The target is a DUF3347 domain-containing protein from Bacteroidota: MQNENQLKSVFDNYFVVKNAMIYSAGNATSIASKELFTAIKNVKMDKPEMDVHMVWMKVVNKIKEDAEHIADTKDKKNQRNHFTTLSKDIYTLINVAKYEVPVYFQFCPMHNGGKGANWVSKENTVKNPYYGSQMLSCGKTVETIK

Starting antibody Fv, with heavy (HC) and light (LC) chains each numbered sequentially: VH: QVQLQESGPGLVKPSETLSLTCTVSGGSVSEGGYGWGWIRQPPGKGLEWIGSIYIRGFTSYNPSLKSRVTISVDTSKNQFSLKMNSMTAADTAVYYCARFRIEDSEDDPDIAIPYFDYWGQGTLVTVSS VL: QSALTQPPSVSGAPGQRVAISCTGSSANIGAGNAVHWYQQLPRTAPKLLIYGNNKRPSGVPDRFSGSQSGTSASLVITGLQPEDEADYFCQSFVSNSLIVVFGTGTKVTVL

A model of the two together, with the target as the first chain:
Amino acid sequence: MQNENQLKSVFDNYFVVKNAMIYSAGNATSIASKELFTAIKNVKMDKPEMDVHMVWMKVVNKIKEDAEHIADTKDKKNQRNHFTTLSKDIYTLINVAKYEVPVYFQFCPMHNGGKGANWVSKENTVKNPYYGSQMLSCGKTVETIK
Amino acid sequence: QVQLQESGPGLVKPSETLSLTCTVSGGSVSEGGYGWGWIRQPPGKGLEWIGSIYIRGFTSYNPSLKSRVTISVDTSKNQFSLKMNSMTAADTAVYYCARFRIEDSEDDPDIAIPYFDYWGQGTLVTVSS
Amino acid sequence: QSALTQPPSVSGAPGQRVAISCTGSSANIGAGNAVHWYQQLPRTAPKLLIYGNNKRPSGVPDRFSGSQSGTSASLVITGLQPEDEADYFCQSFVSNSLIVVFGTGTKVTVL
């Protein structure tokens, strides 16, 4: 009954942003990221575990900035660029804060001119948020976070 | 600038494993933006993609060959390699290594543009008893 | 899996125009995946000729051009020269699975 509830809204809204990006929907992605930004701003940490608190303090300003940038545009390329850094920081956070079910850290080698990119998903089935429907299954699960 | 050179045996007995290595010079096998592929060409026939390896060990294989193919990278030697099990006479071909360049499209953010920009000279592998 | 379909051969006299078709499906070219072309001179490795449907790498003469429409692509050689006698392969890609597909190949003969 502890730290999951304190960050659950942040993770839930991250997954809404990811799902909007799967459909290449820049307007829906912007709307979802406004809710993520609000969820980040409204976090209250009541007696958090030390490792959760330290990671939160390390990432909170970065994920808030990325969520705001994604929200402030409908341009898919800009949204995808900020989503890469957002996803890295969410990965760091969800590793210590734990989500209510297992989540999957996934990777596609093609994004960003072949430099690759990651995301976190509630589903082991790959649905790539960085491309359109023709690359939807591009990627693999590289880690399960329990 | 980038050069690729295949090396390995020219003759393999049926049922044995082929092992080929591609040495990369003028570039790095670990550099982002590239994949590294193996393509073969039976004498007098067309090109068949075998598989490719990308950054962080991500691989993709021709489905018809996947069960007997492994591609790997050795960053310390700047090489990538092909292993193909259970060779038969039908596997006799010239084997090429190639660099697979991955570009973003500015015009369509939903796609990547991957193509083979540099090829090795090829090495003939004959499967014979 | 399935190769892209090309005519087995085309021919032309020096100075003429030849065109090579590359026919795919909705899973590759028809999905919007780019088409690339490779030239293979006799007893040599393939060399990149056209990428991204219509882009020429440095050193490729402008008499080579490419285009794509629907499920098909085309390579056009104008001002055909004797050194153009070679095999030509198209290549595309099944993006969802990262599978590379080559065309069946076309021999260009200069008469």
């Amino acid at each position: 009954m502890q730290n999951e509830n304190q960050l659950k809204s942040v993770f839930d809204n991250y997954f809404v942003v990811k799902n909007a990006m799967i459909y290449s929907a820049g307007n829906a992605t912007s709307i979802a990221s406004k809710e993520l930004f609000t969820a980040i701003k409204n976090v209250k940490m009541d007696k958090p575990e030390m490792d959760v608190h330290m990671v939160w303090m390390k990432v909170v300003n970065k994920i808030k900035e990325d969520a705001e940038h994604i929200a402030d545009t409908k341009d898919k390329k800009n949204q995808r660029n900020h989503f890469t850094t957002l996803s890295k920081d969410i990965y760091t956070l969800i590793n210590v804060a734990k989500y209510e079910v297992p989540v999957y850290f996934q990777f596609c080698p093609m994004h960003n001119g072949g430099k690759g990119a990651n995301w976190v998903s509630k589903e082991n089935t790959v649905k790539n948020p960085y491309y359109g429907s023709q690359m939807l299954s591009c990627g693999k699960t590289v880690e399960t976070i329990k | 600038q980038v050069q690729l050179q295949e090396s390995g045996p020219g003759l393999v007995k049926p049922s044995e494993t082929l092992s080929l290595t591609c040495t990369v010079s003028g570039g790095s096998v670990s550099e982002g933006g590239y994949g590294w592929g193996w393509i073969r060409q039976p004498p007098g026939k067309g090109l068949e993609w075998i598989g490719s390896i990308y950054i962080r060990g991500f691989t993709s294989y021709n489905p018809s060959l996947k069960s007997r193919v492994t591609i790997s990278v050795d960053t310390s030697k700047n090489q990538f390699s092909l292993k193909m099990n259970s060779m038969t006479a039908a596997d006799t071909a010239v084997y090429y290594c190639a660099r697979f360049r991955i570009e973003d499209s500015e015009d369509d953010p939903d796609i990547a543009i991957p193509y083979f920009d540099y090829w090795g000279q090829g090495t003939l592998v004959t499967v014979s008893s | 899996q399935s190769a892209l379909t090309q005519p087995p051969s085309v021919s032309g006299a020096p100075g003429q125009r030849v065109a090579i078709s590359c026919t795919g499906s909705s899973a590759n070219i028809g999905a919007g995946n780019a088409v690339h072309w490779y030239q293979q001179l006799p007893r040599t490795a393939p060399k990149l000729l056209i990428y991204g449907n219509n882009k020429r790498p440095s050193g490729v003469p402008d008499r080579f051009s490419g285009s794509q429409s629907g499920t098909s692509a085309s390579l056009v050689i104008t001002g055909l020269q004797p050194e153009d006698e070679a095999d030509y392969f198209c290549q595309s890609f099944v993006s969802n699975s990262l599978i590379v597909v080559f065309g069946t190949g076309t021999k260009v003969t200069v008469l």

All structures and binding effects here are computed predictions, not laboratory measurements.

## Mutant 1

HC G57P/D104A is combined with LC G32M. HC D104 hydrogen-bonds to the backbone of target G113, while HC G57 and LC G32 graze target K140 and Q134, respectively. Think of this set as a large downgrade to predicted binding. The model finds no reliable pose, so the cause is unresolved, and the starting design remains the incumbent.

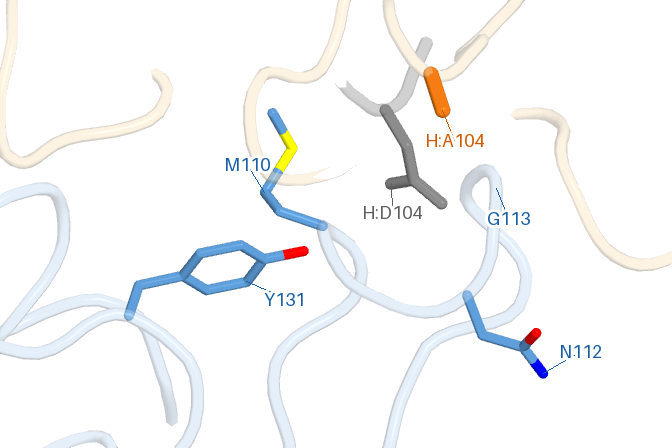
HC D104A near target M110, N112, G113 and Y131, with the old side chain gray, the new one orange and target residues blue. Throughout, dashed lines are the polar contacts of just the one model drawn; the text follows the consensus of the predictions, so the two can differ.

## Mutant 2

The substitutions are HC R56Y/P109I and LC A31L/F93L. HC R56 contacts target F107 and N118, and the HC P109 backbone hydrogen-bonds to target R80. LC A31 skims target Q134, and LC F93 rests on target M110. Predicted target engagement falls far below the incumbent's. No dependable complex emerges, and no one substitution can be blamed.

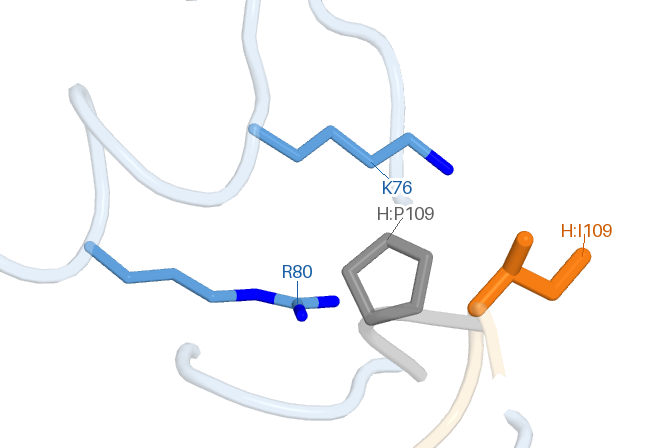
HC P109I beside target K76 and R80.

## Mutant 3

HC Y54F/I55V/F58S alters CDR-H2, where Y54 covers target P109 and M110, I55 meets target F107, and F58 lies against target P109, G139 and K140. Introducing the trio sharply decreases predicted affinity. The pose is uncertain; trimming three neighbouring side chains may remove too much packing surface.

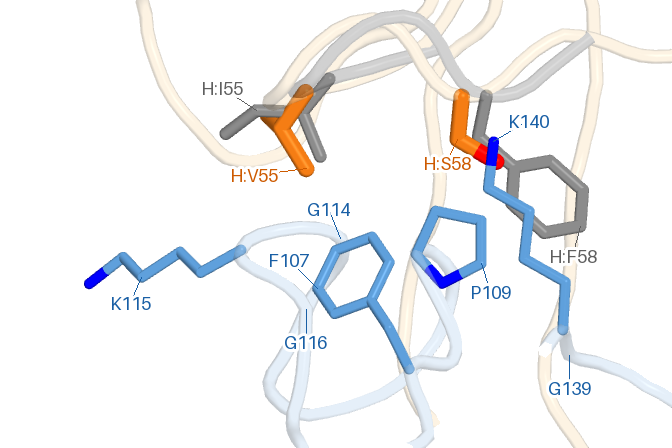
HC I55V/F58S with target F107, P109, G139 and K140.

## Mutant 4

HC F58M alone replaces the ring lying on target P109, G139 and K140. The model says this greatly weakens the interface. It cannot place the antibody convincingly, which suggests that a flexible hydrophobic chain is a poor stand-in for a flat aromatic face here.

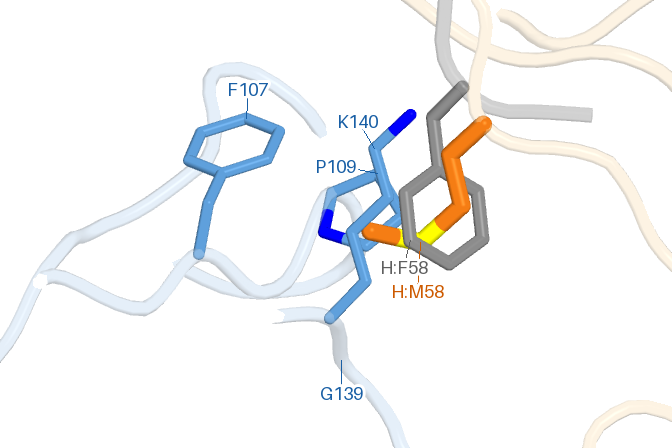
HC F58M with target F107, P109, G139 and K140.

## Mutant 5

The substitutions are HC R56S/I102V/D104R/P114M. HC R56 contacts target F107 and N118. In CDR-H3, I102 packs against target M110, G113 and G114, D104 bonds to the target G113 backbone, and P114 sits on target M110. Think of the set as an upgrade to predicted binding; it becomes the incumbent.

HC S56 and V102 preserve the packing at their positions, while HC M114 only brushes target M110. HC R104 lies on target Y131 and hydrogen-bonds to target H111 and the Y130 backbone. Its longer reach plausibly outweighs repulsion from nearby target R80, though its contribution is not isolated.

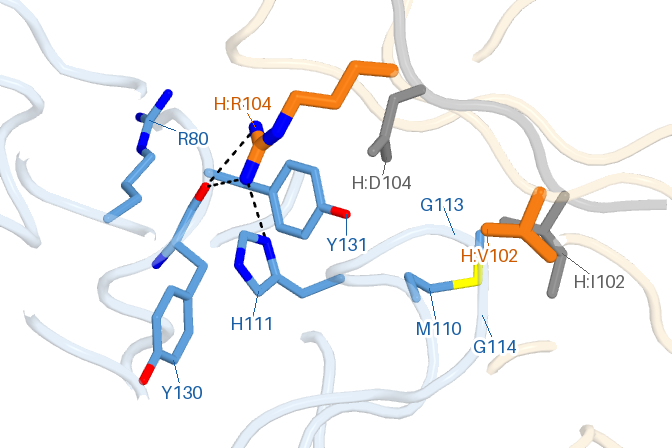
HC I102V/D104R among target R80, M110, H111, Y130 and Y131.

## Mutant 6

This mutant carries HC Y54R/P109A/D110T/A112L. HC Y54 and A112 both contact target M110, and the HC P109 backbone bonds to target R80. HC D110 forms salt bridges with target K76 and R80 and hydrogen bonds with target S24 and G132. Modelled engagement is much reduced relative to the incumbent. There is no trustworthy pose, but losing a carboxylate beside two basic residues is one likely cost.

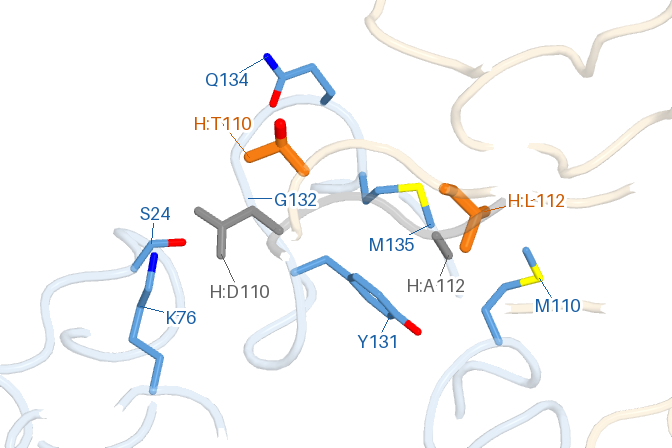
HC D110T/A112L overlaid on the incumbent's pose, near target S24, K76, M110 and Y131.

## Mutant 7

HC S56R/D110G accompanies LC A31P/S95L. HC S56 touches target F107, and HC D110 pairs with target K76 and R80. LC A31 grazes target Q134, while LC S95 bonds to that residue's backbone and meets target M135. Introducing these substitutions lowers expected affinity steeply. The binding mode is unresolved, and loss of the aspartate is again a suspect, though an unproven one.

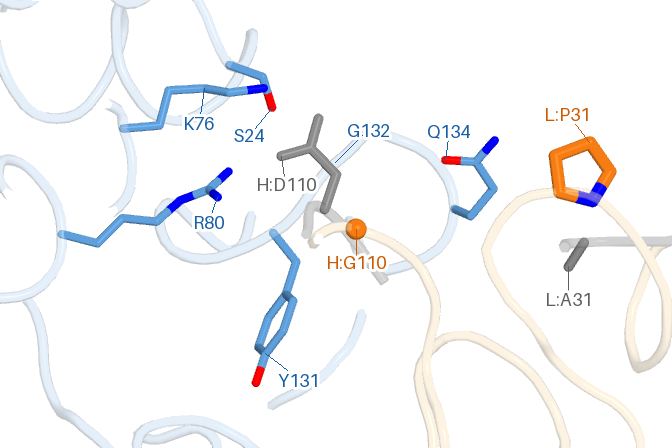
HC D110G and LC A31P overlaid on the incumbent's pose, near target K76, R80, G132 and Q134.

## Mutant 8

LC L98T shortens a CDR-L3 residue that sits against target P109, M110 and C138. The model says it strengthens the interface, and it is carried forward.

LC T98 retains the contact with target M110. Meanwhile LC F93 moves from target M110 to M135, and the HC D110 backbone gains a bond to target Q134. The smaller, branched side chain may let the surrounding loops settle better.

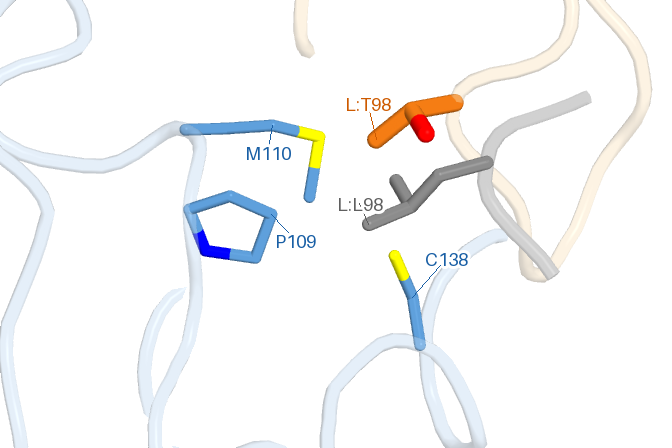
LC L98T beside target P109, M110 and C138.

## Mutant 9

HC G32E comes with LC F93L/S95I. HC G32 has no consistent partner, LC F93 rests on target M135, and LC S95 now only skims target Q134. Think of the combination as a step up in predicted binding, making it the incumbent.

HC E32 forms a salt bridge with target K115, LC I95 packs against target Q134, and LC L93 keeps hold of target M135. The charge pair, the added packing or both could account for the gain.

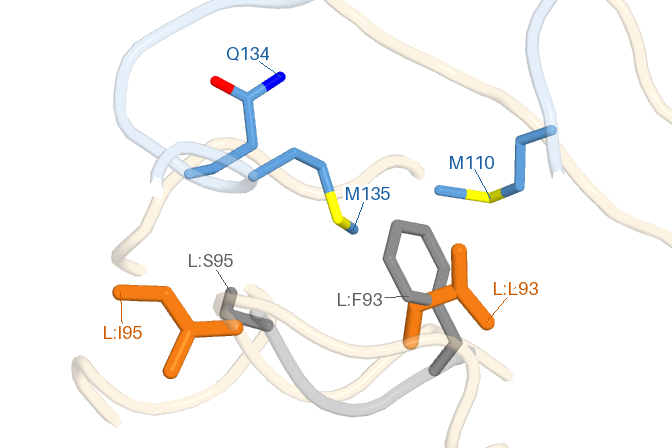
LC F93L/S95I with target M110, Q134 and M135.

## Mutant 10

The substitutions are HC F58L/R104W/D110P. HC F58 covers target F107, P109 and K140; HC R104 reaches target K77, H111, Y130 and Y131; HC D110 bridges target K76 and R80. The computed effect on engagement is a large reduction. No credible pose remains, perhaps because an aromatic contact and two polar networks are disrupted together.

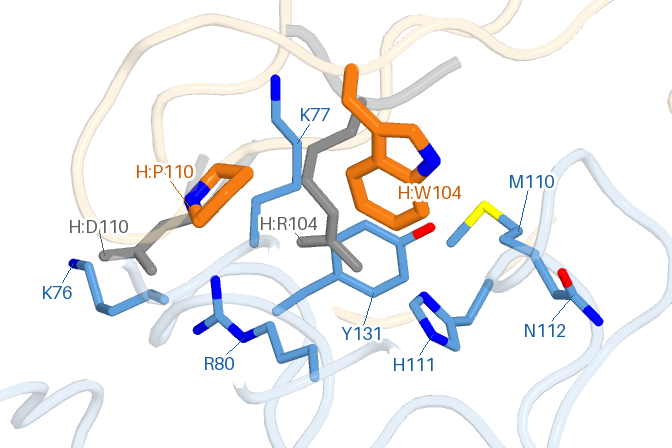
HC R104W/D110P overlaid on the incumbent's pose, near target K76, K77, R80, H111 and Y131.

## Mutant 11

HC F58I exchanges the ring on target F107, P109 and K140 for a branched aliphatic group. Introducing it greatly decreases predicted affinity. HC I58 still meets target F107 and P109 but misses K140, and HC A112 and LC L93 lose their packing on target M110 and M135, respectively. Spanning this patch seems to need a ring.

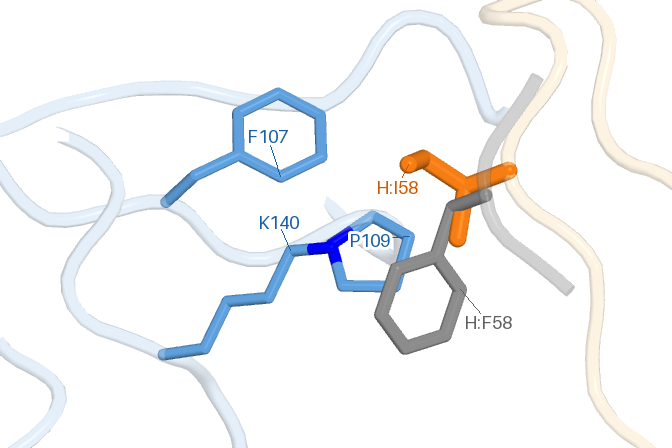
HC F58I with target F107, P109 and K140.

## Mutant 12

HC E32M/I55T/F58W is paired with LC L93I. HC E32 and I55 both contact target K115, the former through a salt bridge. HC F58 covers target F107, P109 and K140, and LC L93 touches target M135. The model says the set weakens the interface severely.

HC W58 and LC I93 keep their predecessors' partners. HC M32 still touches target K115 but cannot pair with its charge, and HC T55 loses that lysine altogether. A looser hold there is a plausible explanation.

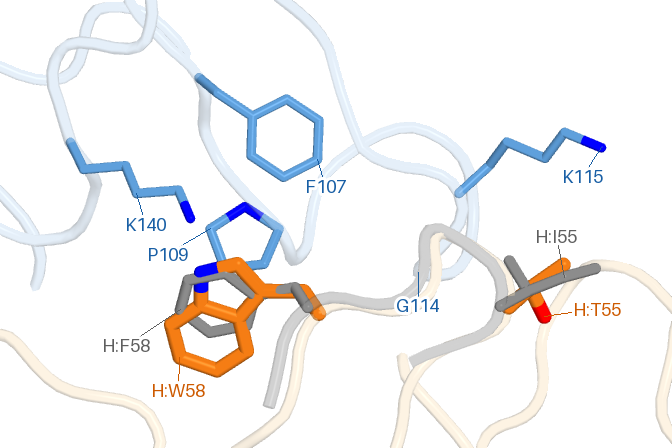
HC I55T/F58W among target F107, P109, G114, K115 and K140.

## Mutant 13

HC F58W is paired with LC N33Q. The phenylalanine lies on target F107, P109 and K140, and the asparagine lightly touches target Q134 and M135. Think of the pair as an upgrade to modelled binding; both substitutions enter the incumbent.

HC W58 extends the packing to target G139, and LC Q33 settles against target Q134. Either larger side chain may supply the benefit. Tryptophan evidently can fit, which points to its companions as the trouble in mutant 12.

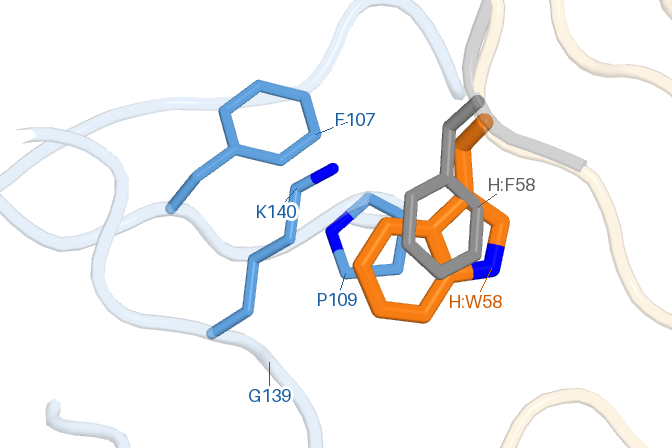
HC F58W with target F107, P109, G139 and K140.

## Mutant 14

LC T98Y replaces the threonine now contacting target P109 and M110. Predicted engagement is far poorer than the incumbent's. LC Y98 adds packing on target M135 and C138 and bonds to the target C138 and G139 backbones, but HC Y54, R104 and D110 lose contacts with target G114, K77 and Q134, respectively. The local contacts do not explain the drop; the bulky ring may displace the HC loops.

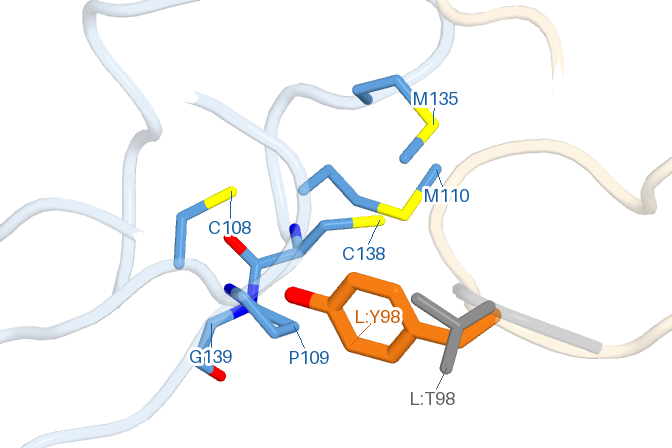
LC T98Y among target P109, M110, M135, C138 and G139.

## Mutant 15

LC T98S removes a methyl group from the residue resting on target P109 and M110. Introducing it decreases predicted affinity, so threonine stays. LC S98 makes only glancing contact with target P109, M110 and C138, suggesting that serine is too small to fill the space.

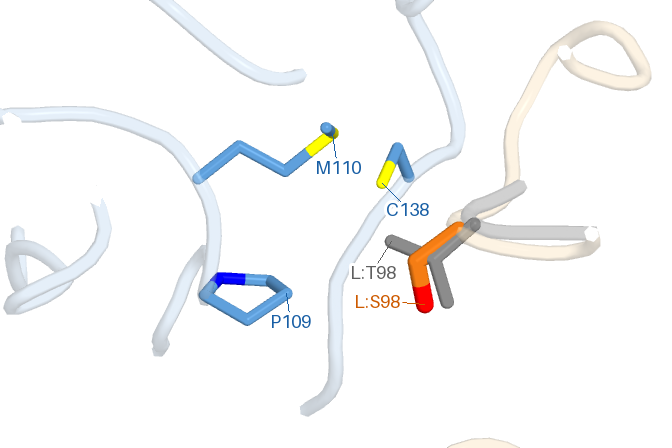
LC T98S beside target P109, M110 and C138.

## What the predictions favor

The best design combines mutants 5, 8, 9 and 13, giving HC G32E/R56S/F58W/I102V/D104R/P114M and LC N33Q/F93L/S95I/L98T. Its interface is modelled with confidence, and its predicted binding is far better than the starting design's.

Final sequence: VH: QVQLQESGPGLVKPSETLSLTCTVSGGSVSEEGYGWGWIRQPPGKGLEWIGSIYISGWTSYNPSLKSRVTISVDTSKNQFSLKMNSMTAADTAVYYCARFRVERSEDDPDIAIMYFDYWGQGTLVTVSS VL: QSALTQPPSVSGAPGQRVAISCTGSSANIGAGQAVHWYQQLPRTAPKLLIYGNNKRPSGVPDRFSGSQSGTSASLVITGLQPEDEADYFCQSLVINSTIVVFGTGTKVTVL

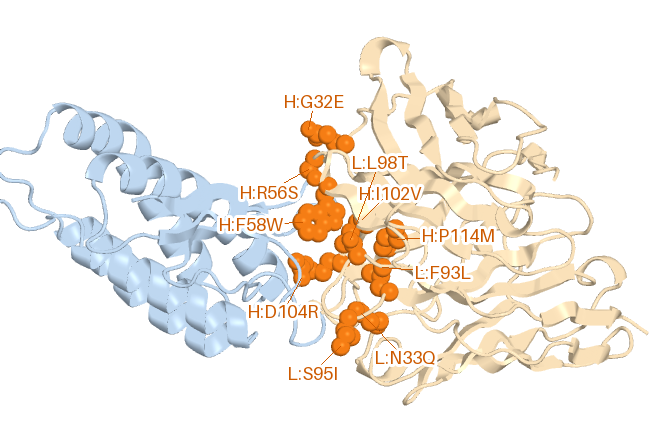
The whole final complex, with the target pale blue, the binder pale orange and side chains that differ from the start as orange spheres.

The clearest preferences come from single substitutions. The predictions favor an aromatic ring, phenylalanine or tryptophan, at HC 58 across target F107, P109 and K140; methionine and isoleucine do much worse. At LC 98, beside target P109 and M110, they favor compact threonine over leucine, serine and especially tyrosine.

The polar preferences rest on combined substitutions and are less certain: aspartate at HC 110 for target K76 and R80, arginine at HC 104 for target H111, Y130 and Y131, and glutamate at HC 32 for target K115. Hydrophobic HC V102, A112 and M114 and LC L93 surround target M110, while HC I111 and LC Q33 and I95 meet target Q134. LC N96, never varied, hydrogen-bonds along target Q134, L136 and S137.

The predictions argue against losing the ring at HC 58, stripping the charge partners of the target's basic residues, or adding bulk at LC 98, even when that bulk makes more local contacts.